Biochemist: The target is a bacterial PTS fructose transporter subunit IIA, part of the machinery that couples sugar uptake to phosphorylation.
Target sequence: MKIADVLHPAAIADELEAENKSDAIAELTDALMRVEKGLDRDEVIQALQERERLGSTGIGQGVAIPHGKLKHISHMLMSFGRSRRGIDFDSMDHQPAHLFFLLLAPENAAGEHLKTLARICKLMKNAEVRQRLLDATGSEAIFSIICEEENMLP
The binder is a 69-residue miniprotein.
Starting binder sequence: SESEEEIRERIRRIKALLRRMYENHGMSPQFLFIIYVMYIEDDEDDEDGREIEEEIIEFLEELEEEELQ

This is the structural model for those sequences.
């Protein structure tokens, strides 16, 4: 499943105002809820925070992938956020996170979730892609870059 | 270029590493897969790399089953 099949442009926060992890998770959740009308905000944030307490989802190289599971969704949900300033996300490499993919999956949805994660990671391994996203002007440019670069993946 | 035996040993070593991270640090199977793709998987897109990735996915699905106990 492609990132472009899951991520809606309206679920992109092109400049996060958040200055800490908790506010970043909340702001990414609000971005998601712009396109997903049936979500309970507190339930979503709680799921993401519970997962985050088990260990940070800041994976290094300026990237974080907050994620969690929800019982009441039938398909995977995604939002994206950018913080040019950077947010302390307790990342593996002790550097701030600037690019965020928030993911929510149905319980017991293993294979499709992992394949989508692989595509995100393969994009984020490429420093040129990360820099293009940081330099983009606005959420539509961000979405176009993600789509273009994903189409270049094998 | 790798022999069949070398591939299986590499898979075994990767699984052992991921299981230790799972058990010692509370990392979810999804996050372990992120770590695998970002830092462990080599950048070559070949048949051996796809085989290893499939084995890691299956392993992580098994860890998720254990988590549900």
């Amino acid at each position: 499943m492609k990132i472009a099949d899951v991520l809606h442009p309206a679920a992109i926060a092109d400049e996060l105002e958040a200055e800490n992890k908790s506010d970043a998770i909340a702001e990414l959740t609000d971005a998601l809820m712009r396109v997903e009308k049936g979500l309970d905000r507190d339930e979503v944030i709680q799921a993401l925070q519970e997962r985050e307490r088990l260990g940070s989802t800041g994976i290094g190289q300026g990237v974080a992938i907050p994620h969690g599971k929800l019982k009441h969704i039938s398909h995977m949900l995604m939002s994206f956020g950018r913080s040019r300033r950077g947010i302390d996300f307790d990342s593996m490499d002790h550097q701030p996170a600037h690019l965020f993919f928030l993911l929510l999956a149905p319980e017991n949805a293993a294979g499709e979730h992992l394949k989508t994660l692989a595509r995100i990671c393969k994009l984020m391994k490429n420093a040129e892609v990360r820099q293009r996203l940081l330099d983009a002007t606005g959420s539509e440019a961000i979405f176009s870059i993600i789509c273009e670069e994903e189409n270049m993946l094998p | 270029s790798e022999s069949e035996e070398e591939i299986r040993e590499r898979i075994r070593r990767i699984k052992a590493l991921l299981r230790r991270m799972y058990e010692n640090h509370g990392m979810s199977p999804q996050f372990l897969f992120i770590i695998y793709v970002m830092y462990i998987e080599d950048d070559e897109d070949d048949e051996d790399g796809r085989e290893i990735e499939e084995e890691i996915i299956e392993f992580l699905e098994e860890l998720e089953e254990e988590e549900l106990q």
Where does it sit?

Structural biologist: Its second and third helices and the loop between them cover a mostly oily patch on the target: I59, I65, M92, L114, L117, A118 and C121. Around that patch lie positive charges, R51, K69, K122 and K125, along with H67 and H113. The binder's F31, F33, I34, V37 and M38 meet the oily part, while D43, E53 and E64 pair with K125, K122 and K69. Structures and outcomes alike are computed, not measured, so any effect on binding described here is a prediction and may be wrong.

Biochemist: Take I34W together with H25G. I34, on helix 2, packs against the target's I59, I65, L117 and C121; H25, at the end of helix 1, has no steady target contact. Is the pair likely to hurt the interaction?

Structural biologist: Yes, the predicted harm is large, and the working design stays as it is. The model no longer settles on a placement for this candidate, so there are no new contacts to read. Tryptophan is much bulkier than isoleucine and may not fit among those four residues, but H25G could contribute too.

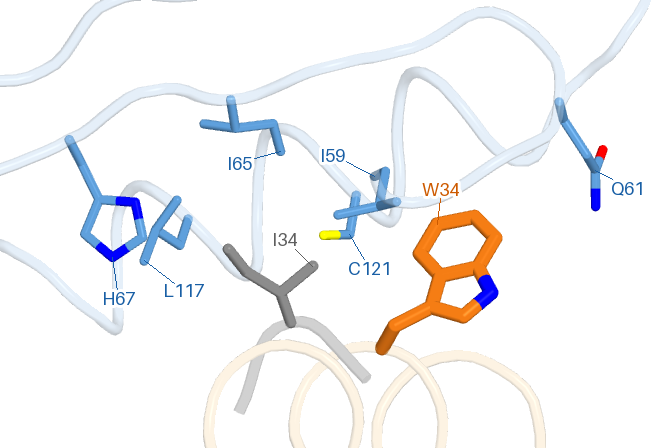
I34W in close-up, with the old side chain in gray, the new one in orange and the target's I59, Q61, I65, H67, L117 and C121 in blue. These views use one predicted model apiece and draw its polar contacts as dashes; the text follows the consensus of the predictions, so the two can differ.

Biochemist: Suppose someone swapped in I35Q. I35 is on helix 2 and touches the target's M92. Would that be an upgrade for binding?

Structural biologist: More of a wash, by prediction, so I35 stays in the working design. Q35 still packs against M92. Glutamine is polar but long, and its carbon chain can probably stand in for isoleucine against a single methionine.

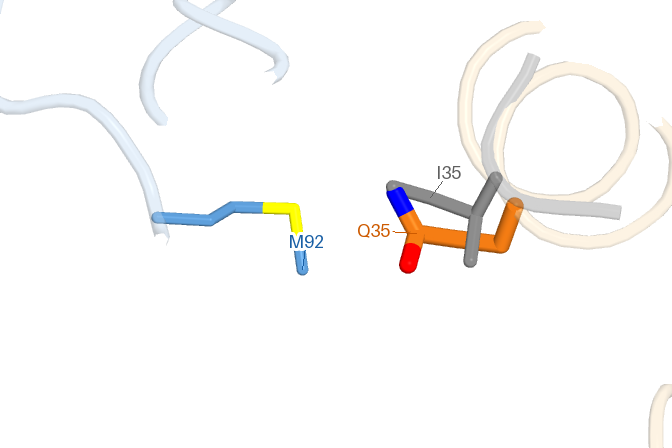
I35Q in close-up, with the target's M92.

Biochemist: I57, on helix 3, packs on the target's L114. Is the I57L variant better, worse or the same as the working design?

Structural biologist: About the same, as modelled, and it isn't carried forward. L57 keeps L114 and also reaches K115, while the binder's Q30 picks up a contact with L114. Leucine and isoleucine are equally oily and similar in size, which probably explains the small effect.

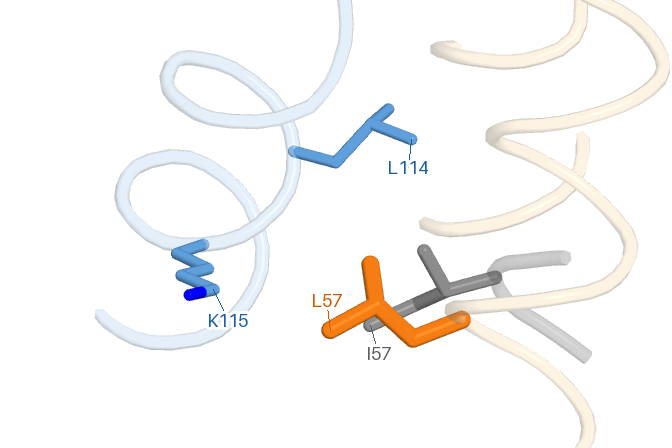
I57L in close-up, with the target's L114 and K115.

Biochemist: If we make S28L and V37I together, do we lose affinity? S28, in the loop before helix 2, packs on the target's R51. V37, on helix 2, packs on A118, C121 and K122, and its backbone hydrogen-bonds to K125.

Structural biologist: Yes, predicted affinity falls a long way, and neither mutation is kept. The complex loses its well-defined placement. Both new side chains are larger than the ones they replace, so crowding is a reasonable suspicion, though the pair can't show which one matters.

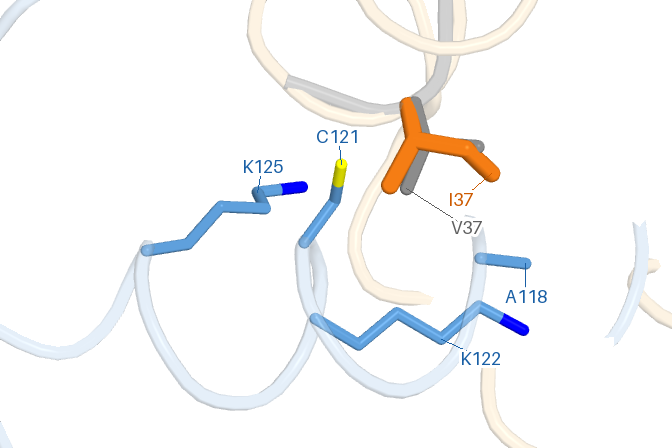
V37I in close-up, with the target's A118, C121, K122 and K125.

Biochemist: Does F31M with Y39V improve the affinity of this binder? Both are on helix 2. F31 packs on the target's T57, I59 and M92, and the side chain of Y39 hydrogen-bonds to the backbone of I59.

Structural biologist: No, the computed affinity holds steady, and the working design is unchanged. M31 keeps only T57, and V39 has no steady contact, while I57 gains one with K115. The listed losses look more costly than the outcome, and the contacts don't explain why the pair is tolerated.

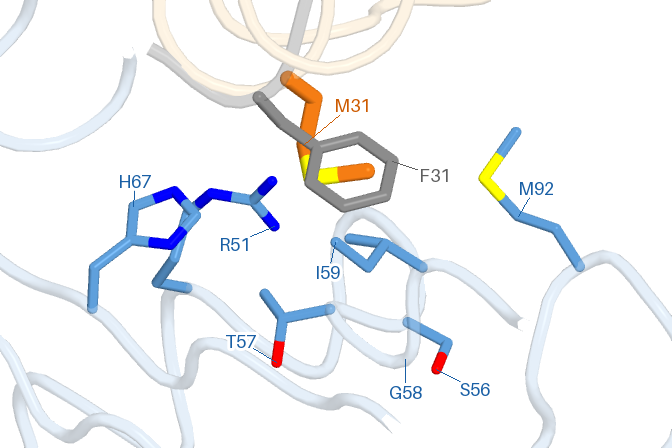
F31M in close-up, with the target's R51, S56, T57, G58, I59, H67 and M92.

Biochemist: Next, Q30S with M38E, again on helix 2. Q30 packs on the target's H113 and L117; M38 packs on I59, C121 and K125. Is that likely to hurt the interaction?

Structural biologist: Yes, badly, according to the model, so both original residues remain. No dependable placement survives. M38E puts a charge where an oily side chain met I59 and C121, which K125 nearby may not repay. Q30S also shortens a contact residue, and the two effects can't be separated.

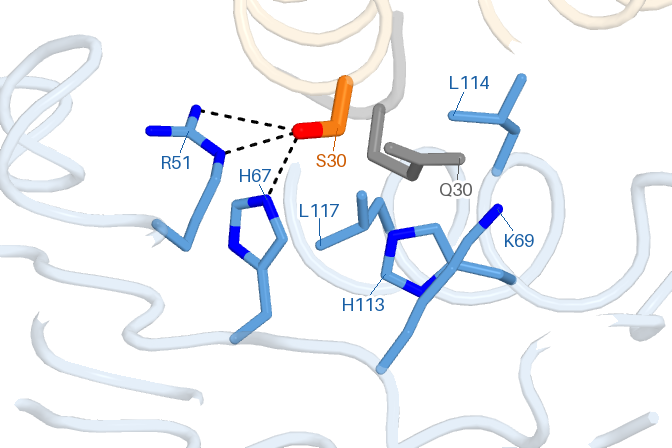
Q30S in close-up, with the target's R51, H67, K69, H113, L114 and L117.

Biochemist: Suppose someone swapped in F33Y and Y39F. F33 packs on the target's L114 and A118, and Y39 hydrogen-bonds to the backbone of I59. Would that be an upgrade?

Structural biologist: No, a steep downgrade by prediction, and it is dropped. The placement becomes unreliable. One hydroxyl is added beside oily L114 and A118, and another is removed where it made a hydrogen bond. Either could hurt, and the candidate doesn't say which does.

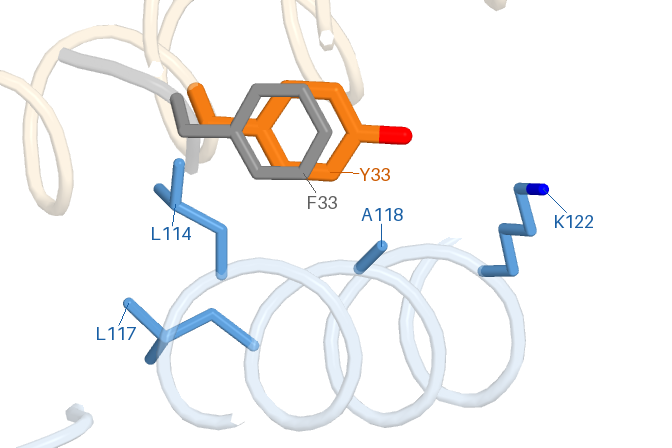
F33Y in close-up, with the target's L114, L117, A118 and K122.

Biochemist: D43, in the loop after helix 2, forms a salt bridge with the target's K125. R50, at the start of helix 3, has no steady contact. Is the D43S, R50L variant better, worse or the same?

Structural biologist: Better, as predicted, and both mutations enter the working design. S43 touches nothing steadily, but the binder's E41 takes over the salt bridge with K125. L50 grazes K122, and D46 replaces D45 against P154. V37 loses its contact with K122. Taking a positive arginine away from the neighborhood of K122 may help, but the share due to each mutation is unknown.

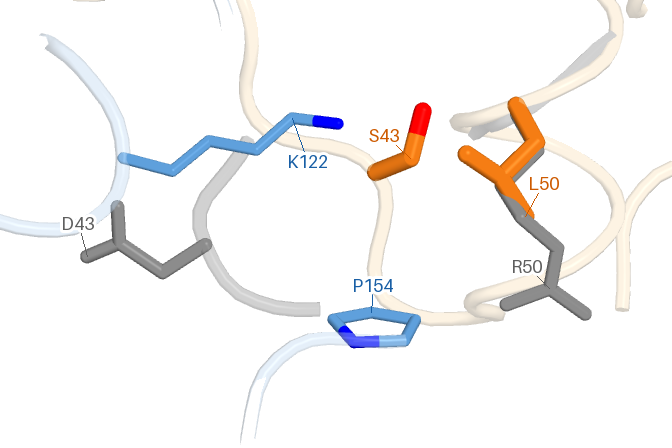
D43S and R50L in close-up, the old binder laid onto the new pose, with the target's K122 and P154.

Biochemist: If we make P29G and Y39H in that updated design, do we lose affinity? P29, at the start of helix 2, only grazes the target's L114. Y39 now packs on M92 as well as hydrogen-bonding to the backbone of I59.

Structural biologist: Yes, the expected loss is large, and the working design stands. The model can't place this candidate with confidence. Glycine is far more flexible than proline, which may loosen the start of the helix, and histidine is smaller than tyrosine. The pair leaves the cause open.

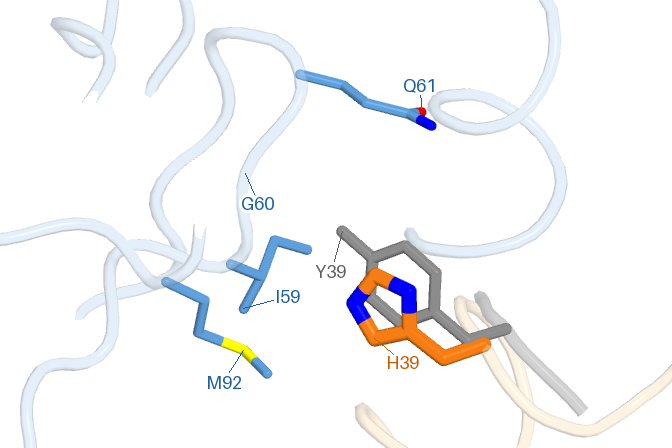
Y39H in close-up, with the target's I59, G60, Q61 and M92.

Biochemist: Does E61M with E64S improve affinity? Both are on helix 3. E61 contacts the target's G111 and hydrogen-bonds to its backbone, and E64 forms a salt bridge with K69.

Structural biologist: No, predicted affinity drops sharply, so both glutamates stay. M61 still packs on G111 but without the hydrogen bond, and S64 has no steady contact. Q30 also lets go of H113, and D45 replaces D46 at P154. Losing the charge opposite K69 is a likely contributor, though E61M changes at the same time.

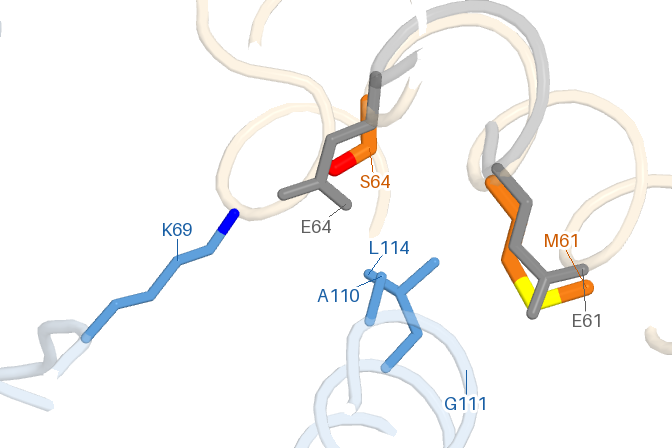
E61M and E64S in close-up, with the target's K69, A110, G111 and L114.

Biochemist: V37A, on its own. V37 currently packs on the target's A118 and C121, with its backbone hydrogen-bonded to K125. Is the mutation likely to hurt?

Structural biologist: Yes, the model has it binding worse, and V37 is retained. A37 keeps C121 and the backbone hydrogen bond but loses A118, while F33 gains L117. Alanine is smaller than valine and probably leaves this spot underfilled.

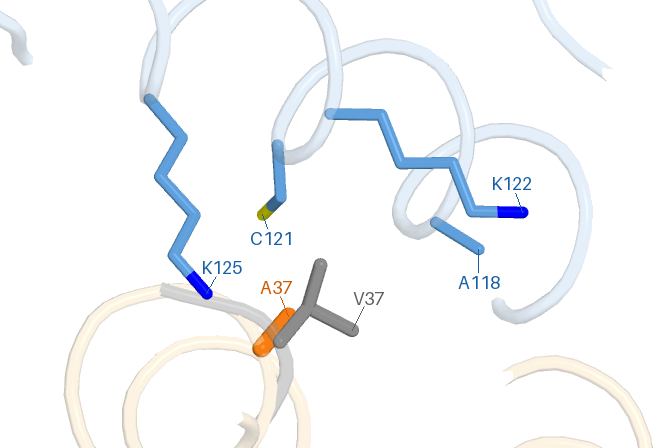
V37A in close-up, with the target's A118, C121, K122 and K125.

Biochemist: Suppose someone swapped in E41D and L50M. E41, in the loop, has the salt bridge with the target's K125, and L50 grazes K122. An upgrade?

Structural biologist: No, a downgrade by prediction, and neither is adopted. D41 has only a backbone hydrogen bond to K125, M50 has no steady contact, and P154 passes from D46 to D45. Aspartate carries the same charge as glutamate on a shorter side chain, so it may not reach K125 as well. L50M may also play a part.

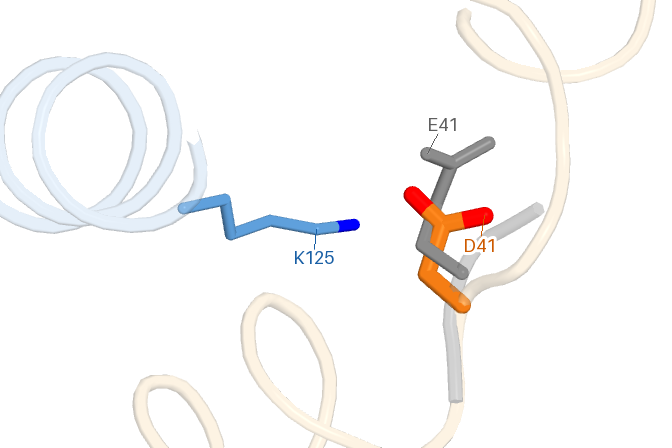
E41D in close-up, with the target's K125.

Biochemist: I57 again, this time as I57N. The isoleucine still packs on the target's L114. Better, worse or the same?

Structural biologist: Much worse, as computed, so I57 stays. The predicted placement falls apart. Leucine was tolerated here, so the likely trouble is asparagine's polarity against an oily neighbor.

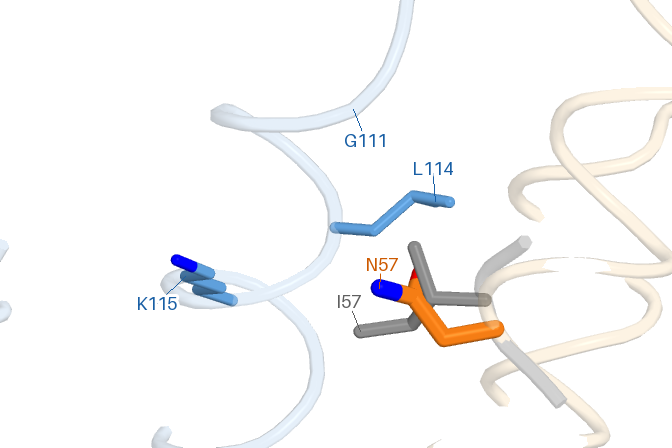
I57N in close-up, with the target's G111, L114 and K115.

Biochemist: If we make Y39V with E41D, do we lose affinity? Y39 packs on the target's M92 and hydrogen-bonds to the backbone of I59; E41 has its salt bridge with K125.

Structural biologist: Yes, a large predicted loss, and the working design doesn't change. V39 has no steady contact and D41 only brushes K125. V37 loses A118 and D46 loses P154, while F33 gains L117 and E64 gains A110. Weakening two polar anchors at once is a plausible cause. Y39V was tolerated earlier beside F31M, so it can't be blamed alone.

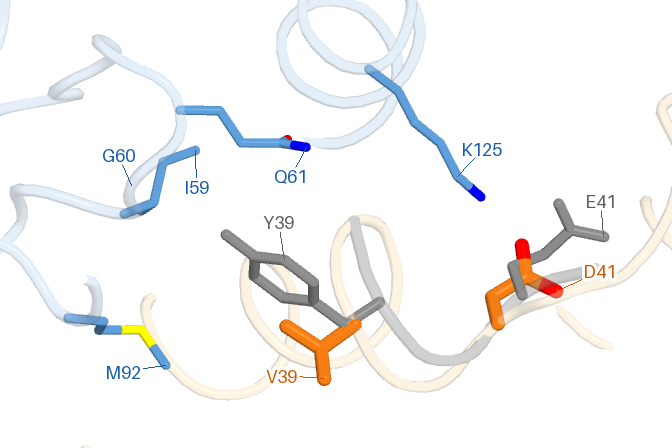
Y39V and E41D in close-up, with the target's I59, G60, Q61, M92 and K125.

Biochemist: S28 sits in the loop before helix 2 and now only skims the target's R51. Does S28T improve affinity?

Structural biologist: Yes, predicted affinity improves, and T28 joins the working design. T28 packs on R51 properly. Threonine keeps serine's hydroxyl and adds a methyl group, which probably supplies the fuller contact.

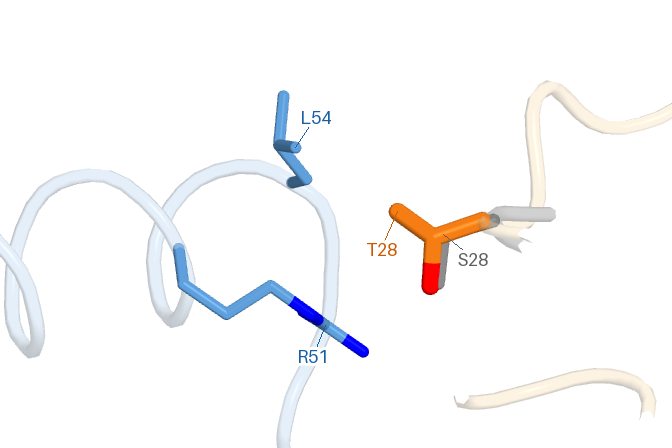
S28T in close-up, with the target's R51 and L54.

Biochemist: Now E61K, on helix 3, where E61 hydrogen-bonds to the backbone of the target's G111. Is reversing that charge likely to hurt the interaction?

Structural biologist: No, the model expects it to help, and K61 is carried forward. K61 packs on G111, without the listed hydrogen bond. That exchange doesn't explain the gain. One possibility is that a lysine eases repulsion among the many glutamates of helix 3.

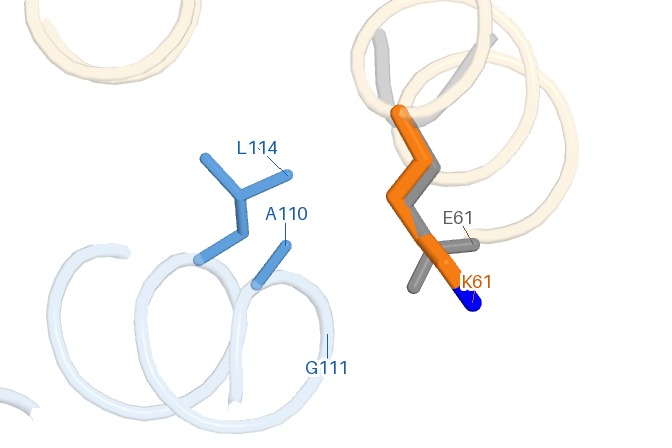
E61K in close-up, with the target's A110, G111 and L114.

Biochemist: Suppose someone swapped in Y39S and L50D. Y39 hydrogen-bonds to the backbone of the target's I59 and packs on M92; L50 grazes K122. An upgrade?

Structural biologist: No, a downgrade in the predictions, and both are left out. Neither S39 nor D50 has a steady contact. E41 loses its salt bridge with K125 and D46 loses P154, despite new contacts from Q30 to L114, V37 to K122 and the backbone of I40 to K125. Serine is too small to replace tyrosine's ring, which probably matters, but L50D is mixed in.

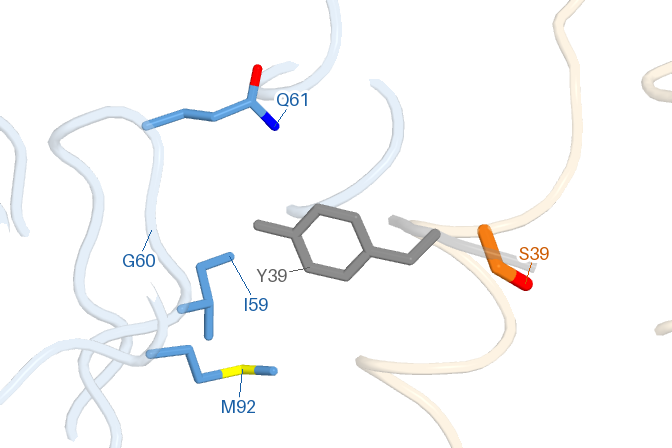
Y39S in close-up, with the target's I59, G60, Q61 and M92.

Biochemist: Q30, on helix 2, packs on the target's H67, H113 and L117. Is the Q30E variant better, worse or the same as the working design?

Structural biologist: Worse, by prediction, so Q30 stays for now. E30 keeps all three contacts and adds a salt bridge with K69, while K61 loses G111. An added salt bridge would ordinarily look favorable, and the contacts don't really explain the decline.

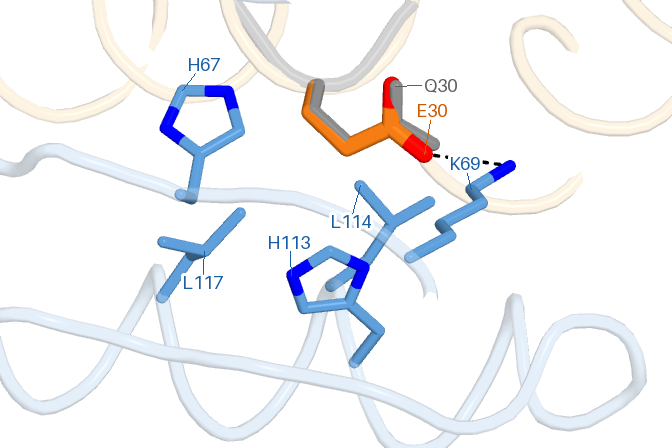
Q30E in close-up, with the target's H67, K69, H113, L114 and L117.

Biochemist: And if we make Q30E together with F33M, do we lose affinity? F33 packs on the target's L114 and A118, and Q30 has the contacts just described.

Structural biologist: No, we gain it, as modelled, and both mutations are carried forward. E30 again pairs with K69, and M33 keeps L114 and A118. V37 regains K122, though T28 loses its steady contact with R51. Since Q30E alone was predicted to be worse, F33M makes the difference once E30 is present. Methionine is more flexible than phenylalanine and may adapt better, but F33M wasn't tried with Q30.

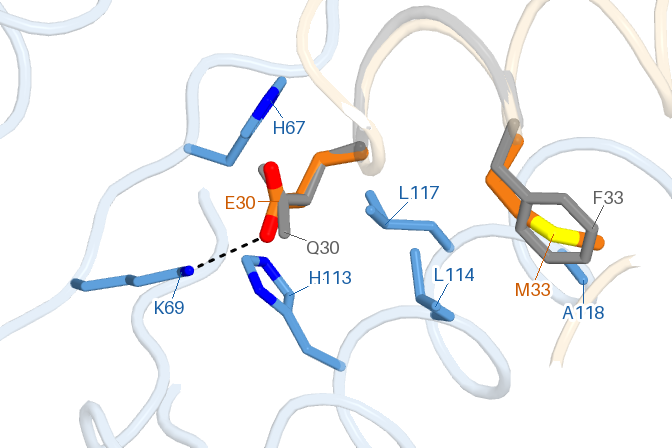
Q30E and F33M in close-up, with the target's H67, K69, H113, L114, L117 and A118.

Biochemist: So which design comes out on top?

Structural biologist: This last one, predicted to bind far better than the start. It carries S28T, Q30E, F33M, D43S, R50L and E61K.
Final binder sequence: SESEEEIRERIRRIKALLRRMYENHGMTPEFLMIIYVMYIEDSEDDEDGLEIEEEIIEFLKELEEEELQ

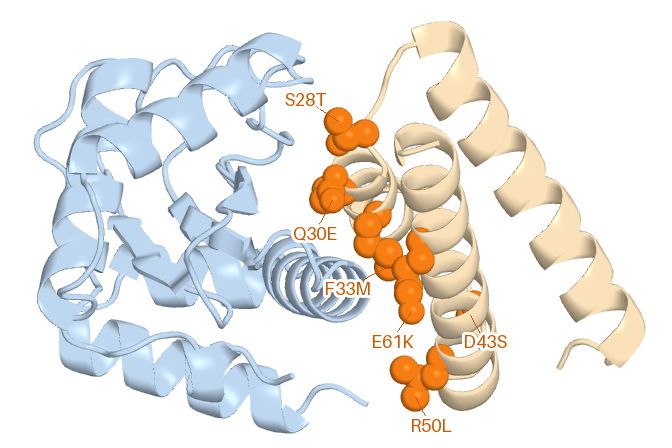
The whole final complex, with the target in pale blue, the binder in pale orange and the side chains that differ from the start as orange spheres.

Biochemist: What does this target want from a binder, then?

Structural biologist: The predictions favor an oily helix 2 lying over I59, M92, L114, L117, A118 and C121. Position 37 suits valine: alanine looks too small, and isoleucine failed only alongside S28L. Position 33 accepts phenylalanine, or methionine when E30 is present. I34 and M38 are best left oily, though their replacements were tested only in pairs. Position 35 is more forgiving, since glutamine matched isoleucine there.

On helix 3, position 57 needs an oily side chain, leucine or isoleucine, against L114; asparagine is one to avoid. Position 61 favors lysine over glutamate.

Around the rim, the predictions favor acids facing the target's lysines: E41 toward K125, E53 toward K122 and E64 toward K69. E53 was never varied, and E41 and E64 changed only in company. E30 can also pair with K69, but it paid off only with M33. Y39 is worth keeping for its reach to I59 and M92, with the caution that valine was once tolerated. At position 28, threonine is favored over serine, even though its contact with R51 isn't steady in the final design.

The broad cautions are against polar groups facing the oily patch and against giving up a lysine's acidic partner unless another can take its place, as E41 did for D43.